Student: The target is hydrogenase maturation protease: MSGDAHGRVLVAGIGNIFLGDDAFGVEVVRRIDPAALPARADVADYGIRGVHLAYELLDRRHDTLIMVDAMPLDGPPGTLAVLEAEPGGGTGPPCLDGHGMHPQAVLHLLHTLGGDVERVLIVGCRPAAVTERMGLSEPVAAAVDEAVRLVTELVHEVLSDRGAEYASA

The starting nanobody, numbered sequentially, is: EVQLVESGGGLVKPGGSLRLSCAASGFTLSYSSMAWFRQAPGKEREFVSKITILGYTSYADSVKGRFTISRDNAKNSLYLQMNSLRAEDTAVYYCARGDYYGGDVTAIWGQGTLVTVSS

Folding the sequences together gives this model.
Amino acid sequence: MSGDAHGRVLVAGIGNIFLGDDAFGVEVVRRIDPAALPARADVADYGIRGVHLAYELLDRRHDTLIMVDAMPLDGPPGTLAVLEAEPGGGTGPPCLDGHGMHPQAVLHLLHTLGGDVERVLIVGCRPAAVTERMGLSEPVAAAVDEAVRLVTELVHEVLSDRGAEYASA
Amino acid sequence: EVQLVESGGGLVKPGGSLRLSCAASGFTLSYSSMAWFRQAPGKEREFVSKITILGYTSYADSVKGRFTISRDNAKNSLYLQMNSLRAEDTAVYYCARGDYYGGDVTAIWGQGTLVTVSS
């Protein structure tokens, strides 16, 4: 089955559900309808267990990793962005994941274990608060539905030879 | 409410240029795959160009090298720069958003803007 890893994508929710907006990535992946994704896409909640994610990537060998995480971004809280990171984990956008596993750290661990992934994307959300509480702040919570749509569309883009298809109205 | 409003159409002579605009509201344009289509009188709507979430562009063969799609995230707008226009480019041009959410591909369309290329 490892020979079919080309053209597969893993969507990984990252964050600590006990730290306010740091739960963003977990909330998004919990709300993704599996039926909305192509068969070559996997989606899972990894929480703060970046080591587990790294071993999953080593074992299952996906071409593309999409990490969903709270992170420092320009704009008001709830702003979403899609960023591309270097697969080796040595460089990448800064992360404001207060108490969770940083995306760069996961990629660095994967590289240390002898694995790789061809493409790494991060769907980030600007947090309002990363504090010891459960639940997203109002602006971050309001962004979750749009983030679910954005991640879903991004999966289709990554797996398509020609990008999104359009139906006539 | 999600809306797309095209503008910038008009009458232009062959060899001329026009720039079409599409203002998006109710969603963030850069979070979506966006496209231009056109429909000439008596013909089916045809693909012109698209730009994906990740910024990759593609074009119909009939317009490659003459048309350029772009977007401006600050203005939440999509553009089509049309150069070296020909009579066969005469059409109503539509802005569209593709949407894979929910498992089916659908499009959300604007009302269109007319481009007439005539001597």

All structures and binding changes here are computed predictions, not lab measurements.

The binder's K50, in CDR2, hydrogen-bonds to the backbone of target R162 and rests against target Y166. What does K50S do to affinity?

Tutor: It lowers predicted affinity sharply, leaving no reliable pose. Serine is probably too short to keep those contacts, so the start remains the running best.

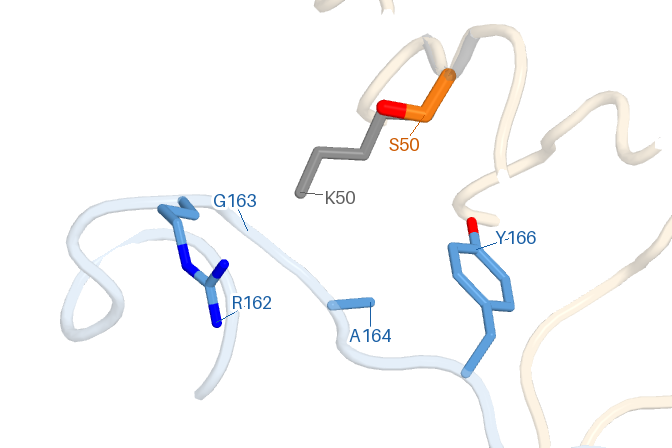
K50S on the earlier pose near target R162 and Y166, with the old side chain gray, the new one orange and target residues blue. Each close-up shows one of several predicted models, with close polar atoms joined by dashes; only those that persist from model to model count as bonds in the text.

Student: In CDR1, T28 hydrogen-bonds through its backbone to target E146. Would the T28Y variant bind better or worse?

Tutor: Far worse, by prediction, with no dependable placement. Tyrosine's bulk may disturb the loop's approach to E146.

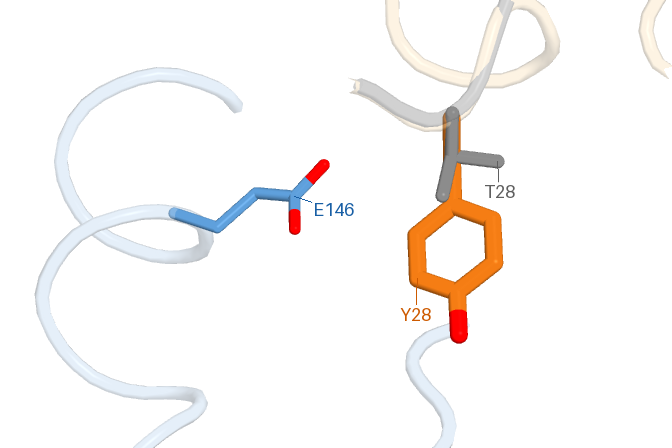
T28Y on the earlier pose beside target E146.

Student: L54 in CDR2 nestles against target L121, L154 and E157, its backbone bonding to E157. Is binding up, down or flat after L54M?

Tutor: Far down in the prediction, and the pose becomes uncertain. Methionine is also hydrophobic, so leucine's branched shape may matter.

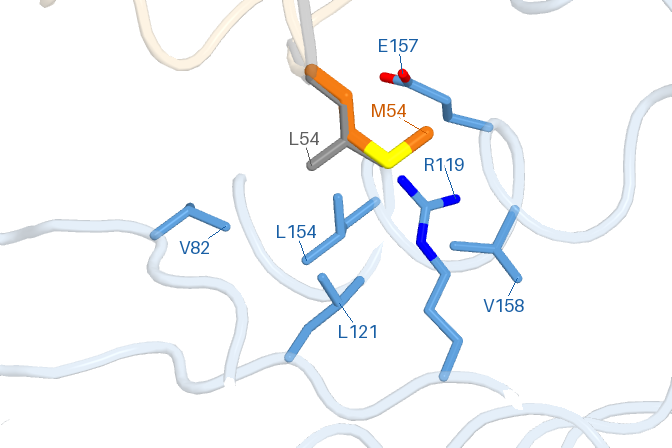
L54M on the earlier pose among target L121, L154 and E157.

Student: Y31 in CDR1 touches target L80, E146 and L150, and hydrogen-bonds to the L80 backbone. Does Y31F favour or disfavour binding?

Tutor: It favours predicted binding and becomes the running best. Phenylalanine loses the hydrogen bond but keeps all three neighbours. Burying the hydroxyl perhaps costs more than its bond repays.

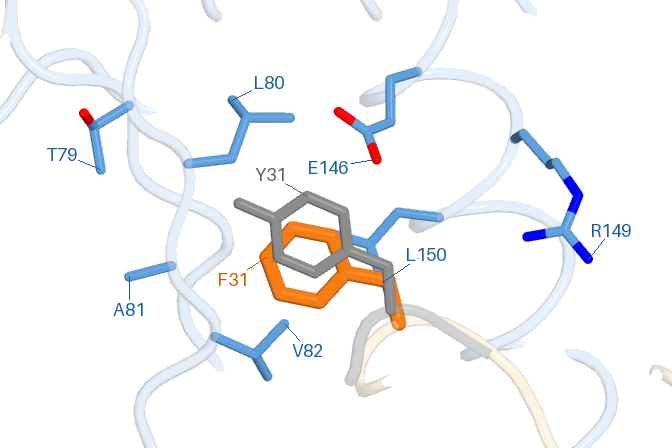
Y31F among target L80, E146 and L150.

Student: In CDR3, G98 grazes target R149, E153 and Y166, while A107 has no lasting contact. Is complex formation favoured or disfavoured by G98F+A107F?

Tutor: Favoured, as modelled, and both mutations carry forward. F107 meets target A169, while F98 only brushes R149 and E153. Added hydrophobic contact or a steadier loop could help, but neither mutation can be credited alone.

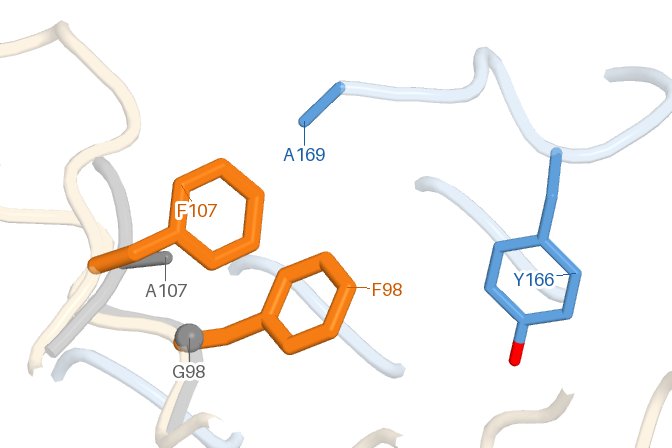
G98F+A107F with target Y166 and A169.

Student: I53 in CDR2 lies against target L150, E153 and L154, its backbone bonding to E157. G102 in CDR3 has no steady partner. If the running best acquires I53T+G102S, which way would binding move?

Tutor: Steeply downward, the prediction says, with no convincing pose. A smaller, polar threonine probably suits those leucines poorly, though G102S may contribute.

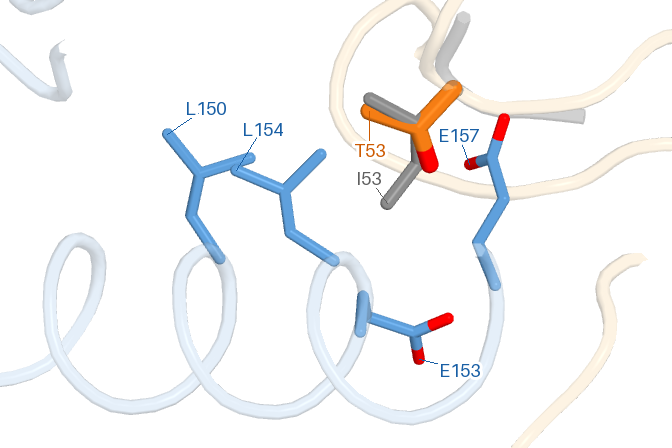
I53T among target L150, E153, L154 and E157.

Student: Y100 in CDR3 contacts target E153 and H156, with a backbone hydrogen bond to E153. What does Y100S do to affinity?

Tutor: It lowers predicted affinity, so tyrosine stays. Serine keeps the backbone bond and H156 contact but loses the packing against E153, a possible cause. Binder T28 also loses its bond to target E146, while the backbone of binder F31 gains one to R149.

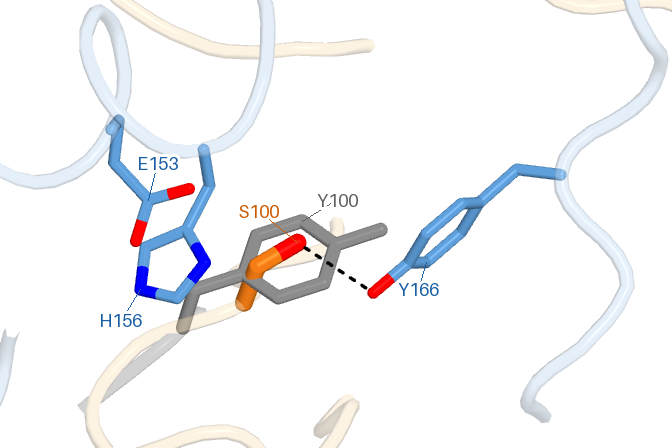
Y100S near target E153, H156 and Y166.

Student: L54 still sits against target L121, L154 and E157, and Y100 against E153 and H156. Would L54Y+Y100R bind better or worse than the running best?

Tutor: Much worse, as computed, and no trustworthy pose emerges. Tyrosine may crowd the leucine's site, consistent with L54M, but the arginine's effect cannot be separated.

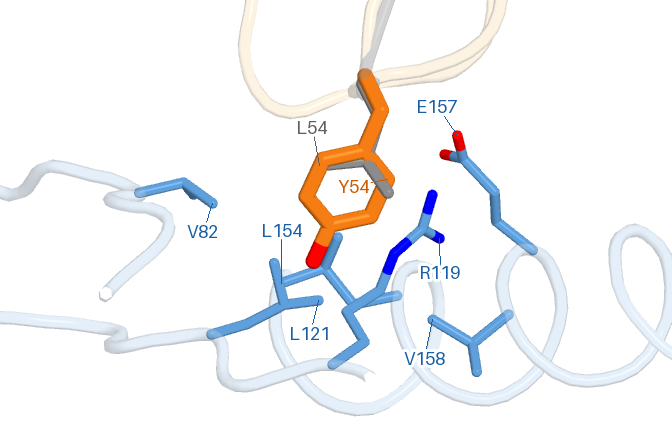
L54Y on the earlier pose among target L121, L154 and E157.

Student: In the running best, K50 only skims target Y166. Up, down or flat after K50F?

Tutor: Predicted binding is far down, without a settled pose. That light contact doesn't explain the loss. Since serine also fares badly, lysine's charge or flexible reach may matter.

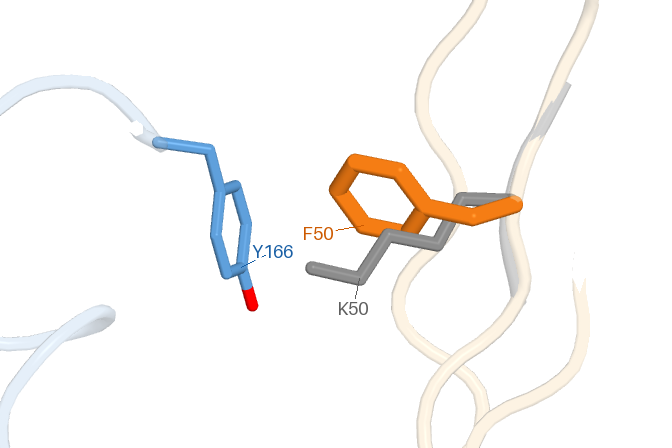
K50F on the earlier pose beside target Y166.

Student: G103 in CDR3 just brushes target A36. Does G103E favour or disfavour binding?

Tutor: It strongly favours predicted binding and joins the running best. Glutamate lies against target P38 and hydrogen-bonds to the A39 backbone. Binder Y101 now bonds to target D33 and touches A35, and binder G102 forms a backbone-to-backbone bond with A35, although F31 loses contact with target V82. The glutamate seems to anchor CDR3 along this additional stretch.

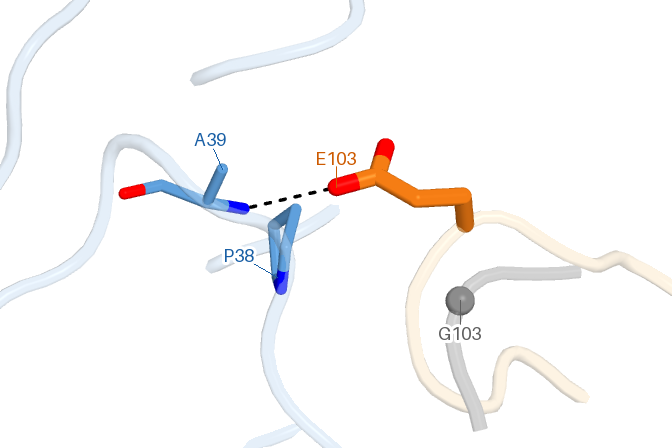
G103E near target P38 and A39, with the old binder laid onto the new pose.

Student: F107 leans on target A169. Is complex formation favoured or disfavoured by F107V?

Tutor: Neither; predicted binding is about the same, and F107 stays. Valine makes no consistent target contact, suggesting that touching A169 from here is dispensable.

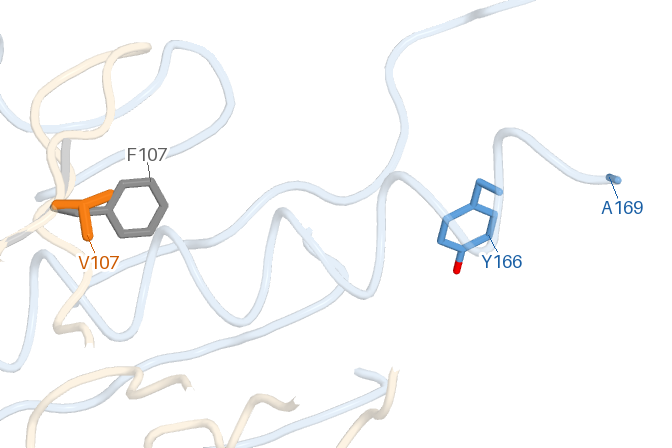
F107V with target Y166 and A169.

Student: R97 in CDR3 presses against target R149 despite their like charges. Y100 touches target E153 and H156 and now also bonds to Y166. Which way would R97Q+Y100K move binding?

Tutor: Downward, by prediction. Q97 scarcely reaches R149, and K100 keeps the backbone bond to E153 and the H156 contact but loses the rest. Despite some new packing elsewhere, CDR1 loses hydrogen bonds to target E146 and R149. Those losses may explain the drop, and either mutation could be responsible.

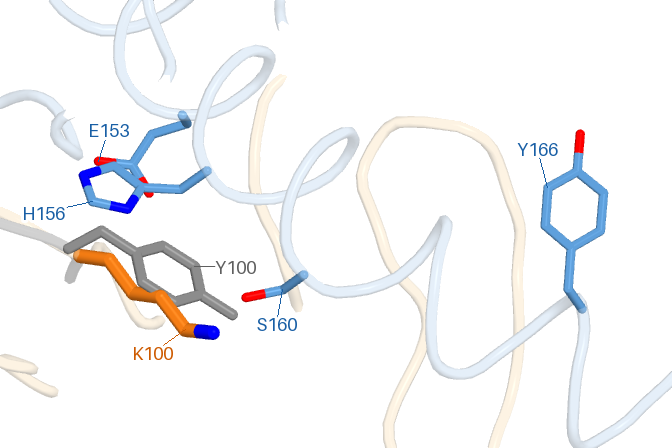
Y100K near target E153, H156 and Y166.

Student: With R97 still against target R149, what does R97D alone do to affinity?

Tutor: It lowers computed affinity. D97 forms a salt bridge with R149, but binder D99 loses its own, and Y100 loses its bond and packing with target E153. The new charge pair apparently displaces an existing one and unsettles the loop.

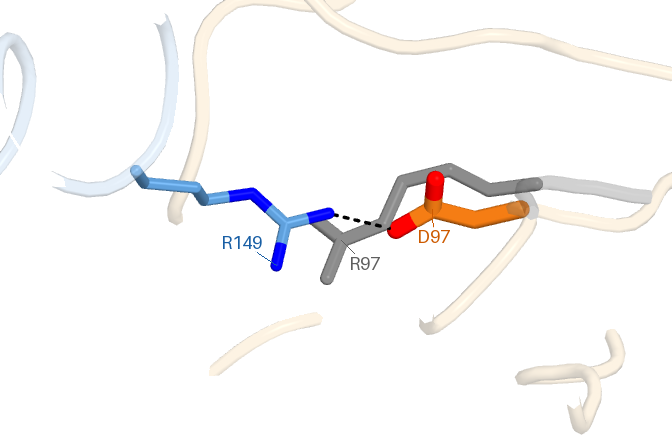
R97D beside target R149.

Student: T28 hydrogen-bonds to target E146. Would the T28H variant bind better or worse?

Tutor: About the same in the prediction, so threonine stays. Histidine keeps the bond and adds packing against E146, while binder Y56 gains packing against target R119. This smaller ring seems to fit where tyrosine does not, though the backgrounds differ.

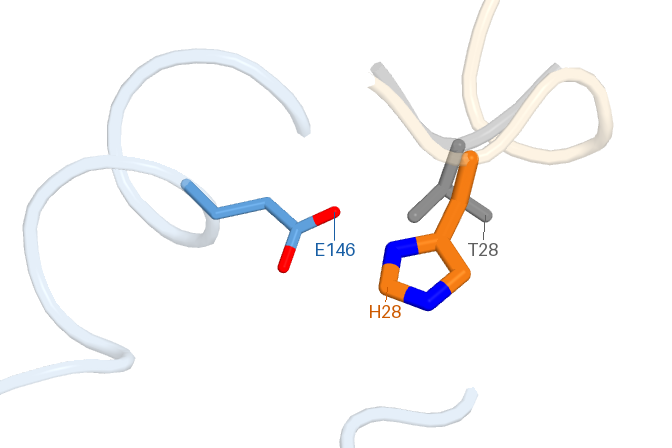
T28H beside target E146.

Student: I53 still covers L150, E153 and L154 on the target's helix. Up, down or flat after I53W?

Tutor: Modelled binding is far down, with no credible pose. Tryptophan is probably too large for a site that fits isoleucine snugly.

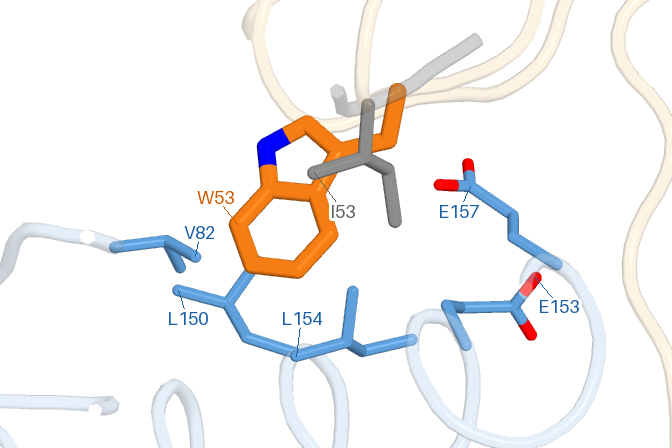
I53W on the earlier pose among target L150, E153 and L154.

Student: E103 touches target P38 and bonds to the A39 backbone. Does E103L favour or disfavour binding?

Tutor: It disfavours predicted binding. Leucine holds no steady contact, and CDR1 trades its contacts with target E146 for others with V82 and R149. Leucine's side chain cannot accept a hydrogen bond, which likely removes the anchor at A39.

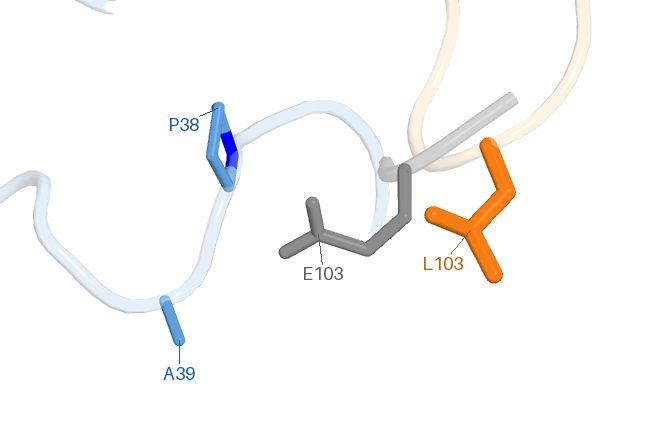
E103L near target P38 and A39.

Student: Y100 rests against target E153 and H156, bonding to Y166 and, through its backbone, to E153. If the present running best acquires Y100S, which way would binding move?

Tutor: Upward, the prediction says, making this the running best. Serine keeps the backbone bond and H156 contact, loses the Y166 bond, and adds a side-chain hydrogen bond to E153. The same mutation hurts before G103E is present, so the anchored loop may position serine differently.

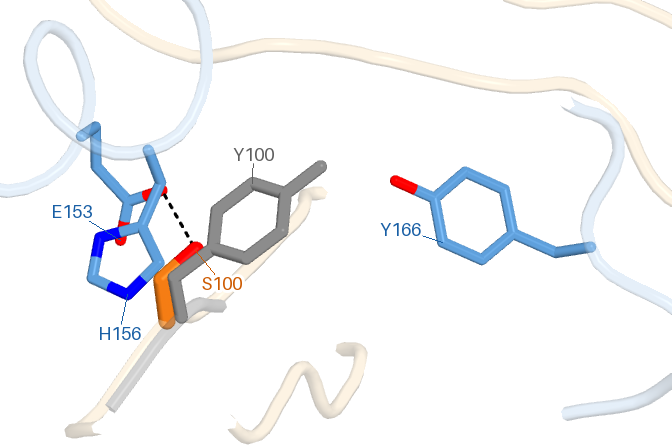
Y100S with target E153, H156 and Y166.

Student: Which design is best overall?

Tutor: The variant carrying Y31F+G98F+Y100S+G103E+A107F, predicted to bind far better than the start: EVQLVESGGGLVKPGGSLRLSCAASGFTLSFSSMAWFRQAPGKEREFVSKITILGYTSYADSVKGRFTISRDNAKNSLYLQMNSLRAEDTAVYYCARFDSYGEDVTFIWGQGTLVTVSS

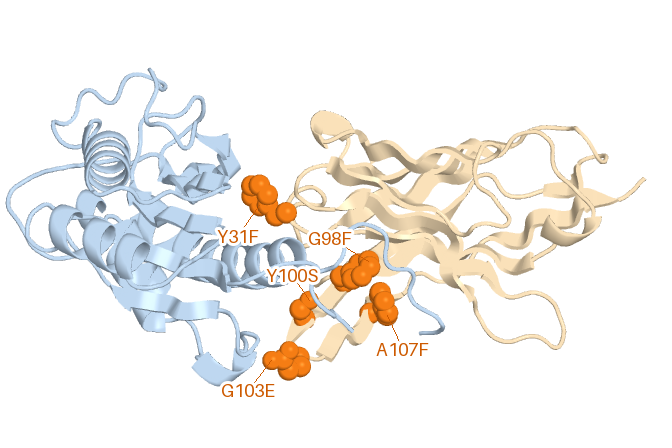
The final complex, with the target pale blue, the binder pale orange and side chains that differ from the start as orange spheres.

Student: What does this target want from a binder?

Tutor: The predictions favour closely fitted hydrophobic side chains: F31 against target L80 and L150, and branched I53 and L54 around target L150, L154 and L121. Polar contacts line the same target helix, with binder T28 bonding to E146, S32 and D99 to R149, and T52 to E157.

In CDR3, they favour glutamate at 103 to reach the target's A39 backbone and, once that is present, a small serine at 100 to bond with E153. Phenylalanines at 98 and 107 help as a pair, though valine serves about equally at 107.

They also favour keeping K50 and R97, even with arginine beside a like charge. Avoid bulky aromatics at 53, replacing leucine at 54, tyrosine at 28, leucine at 103, and an acid at 97 that may compete with D99 for target R149.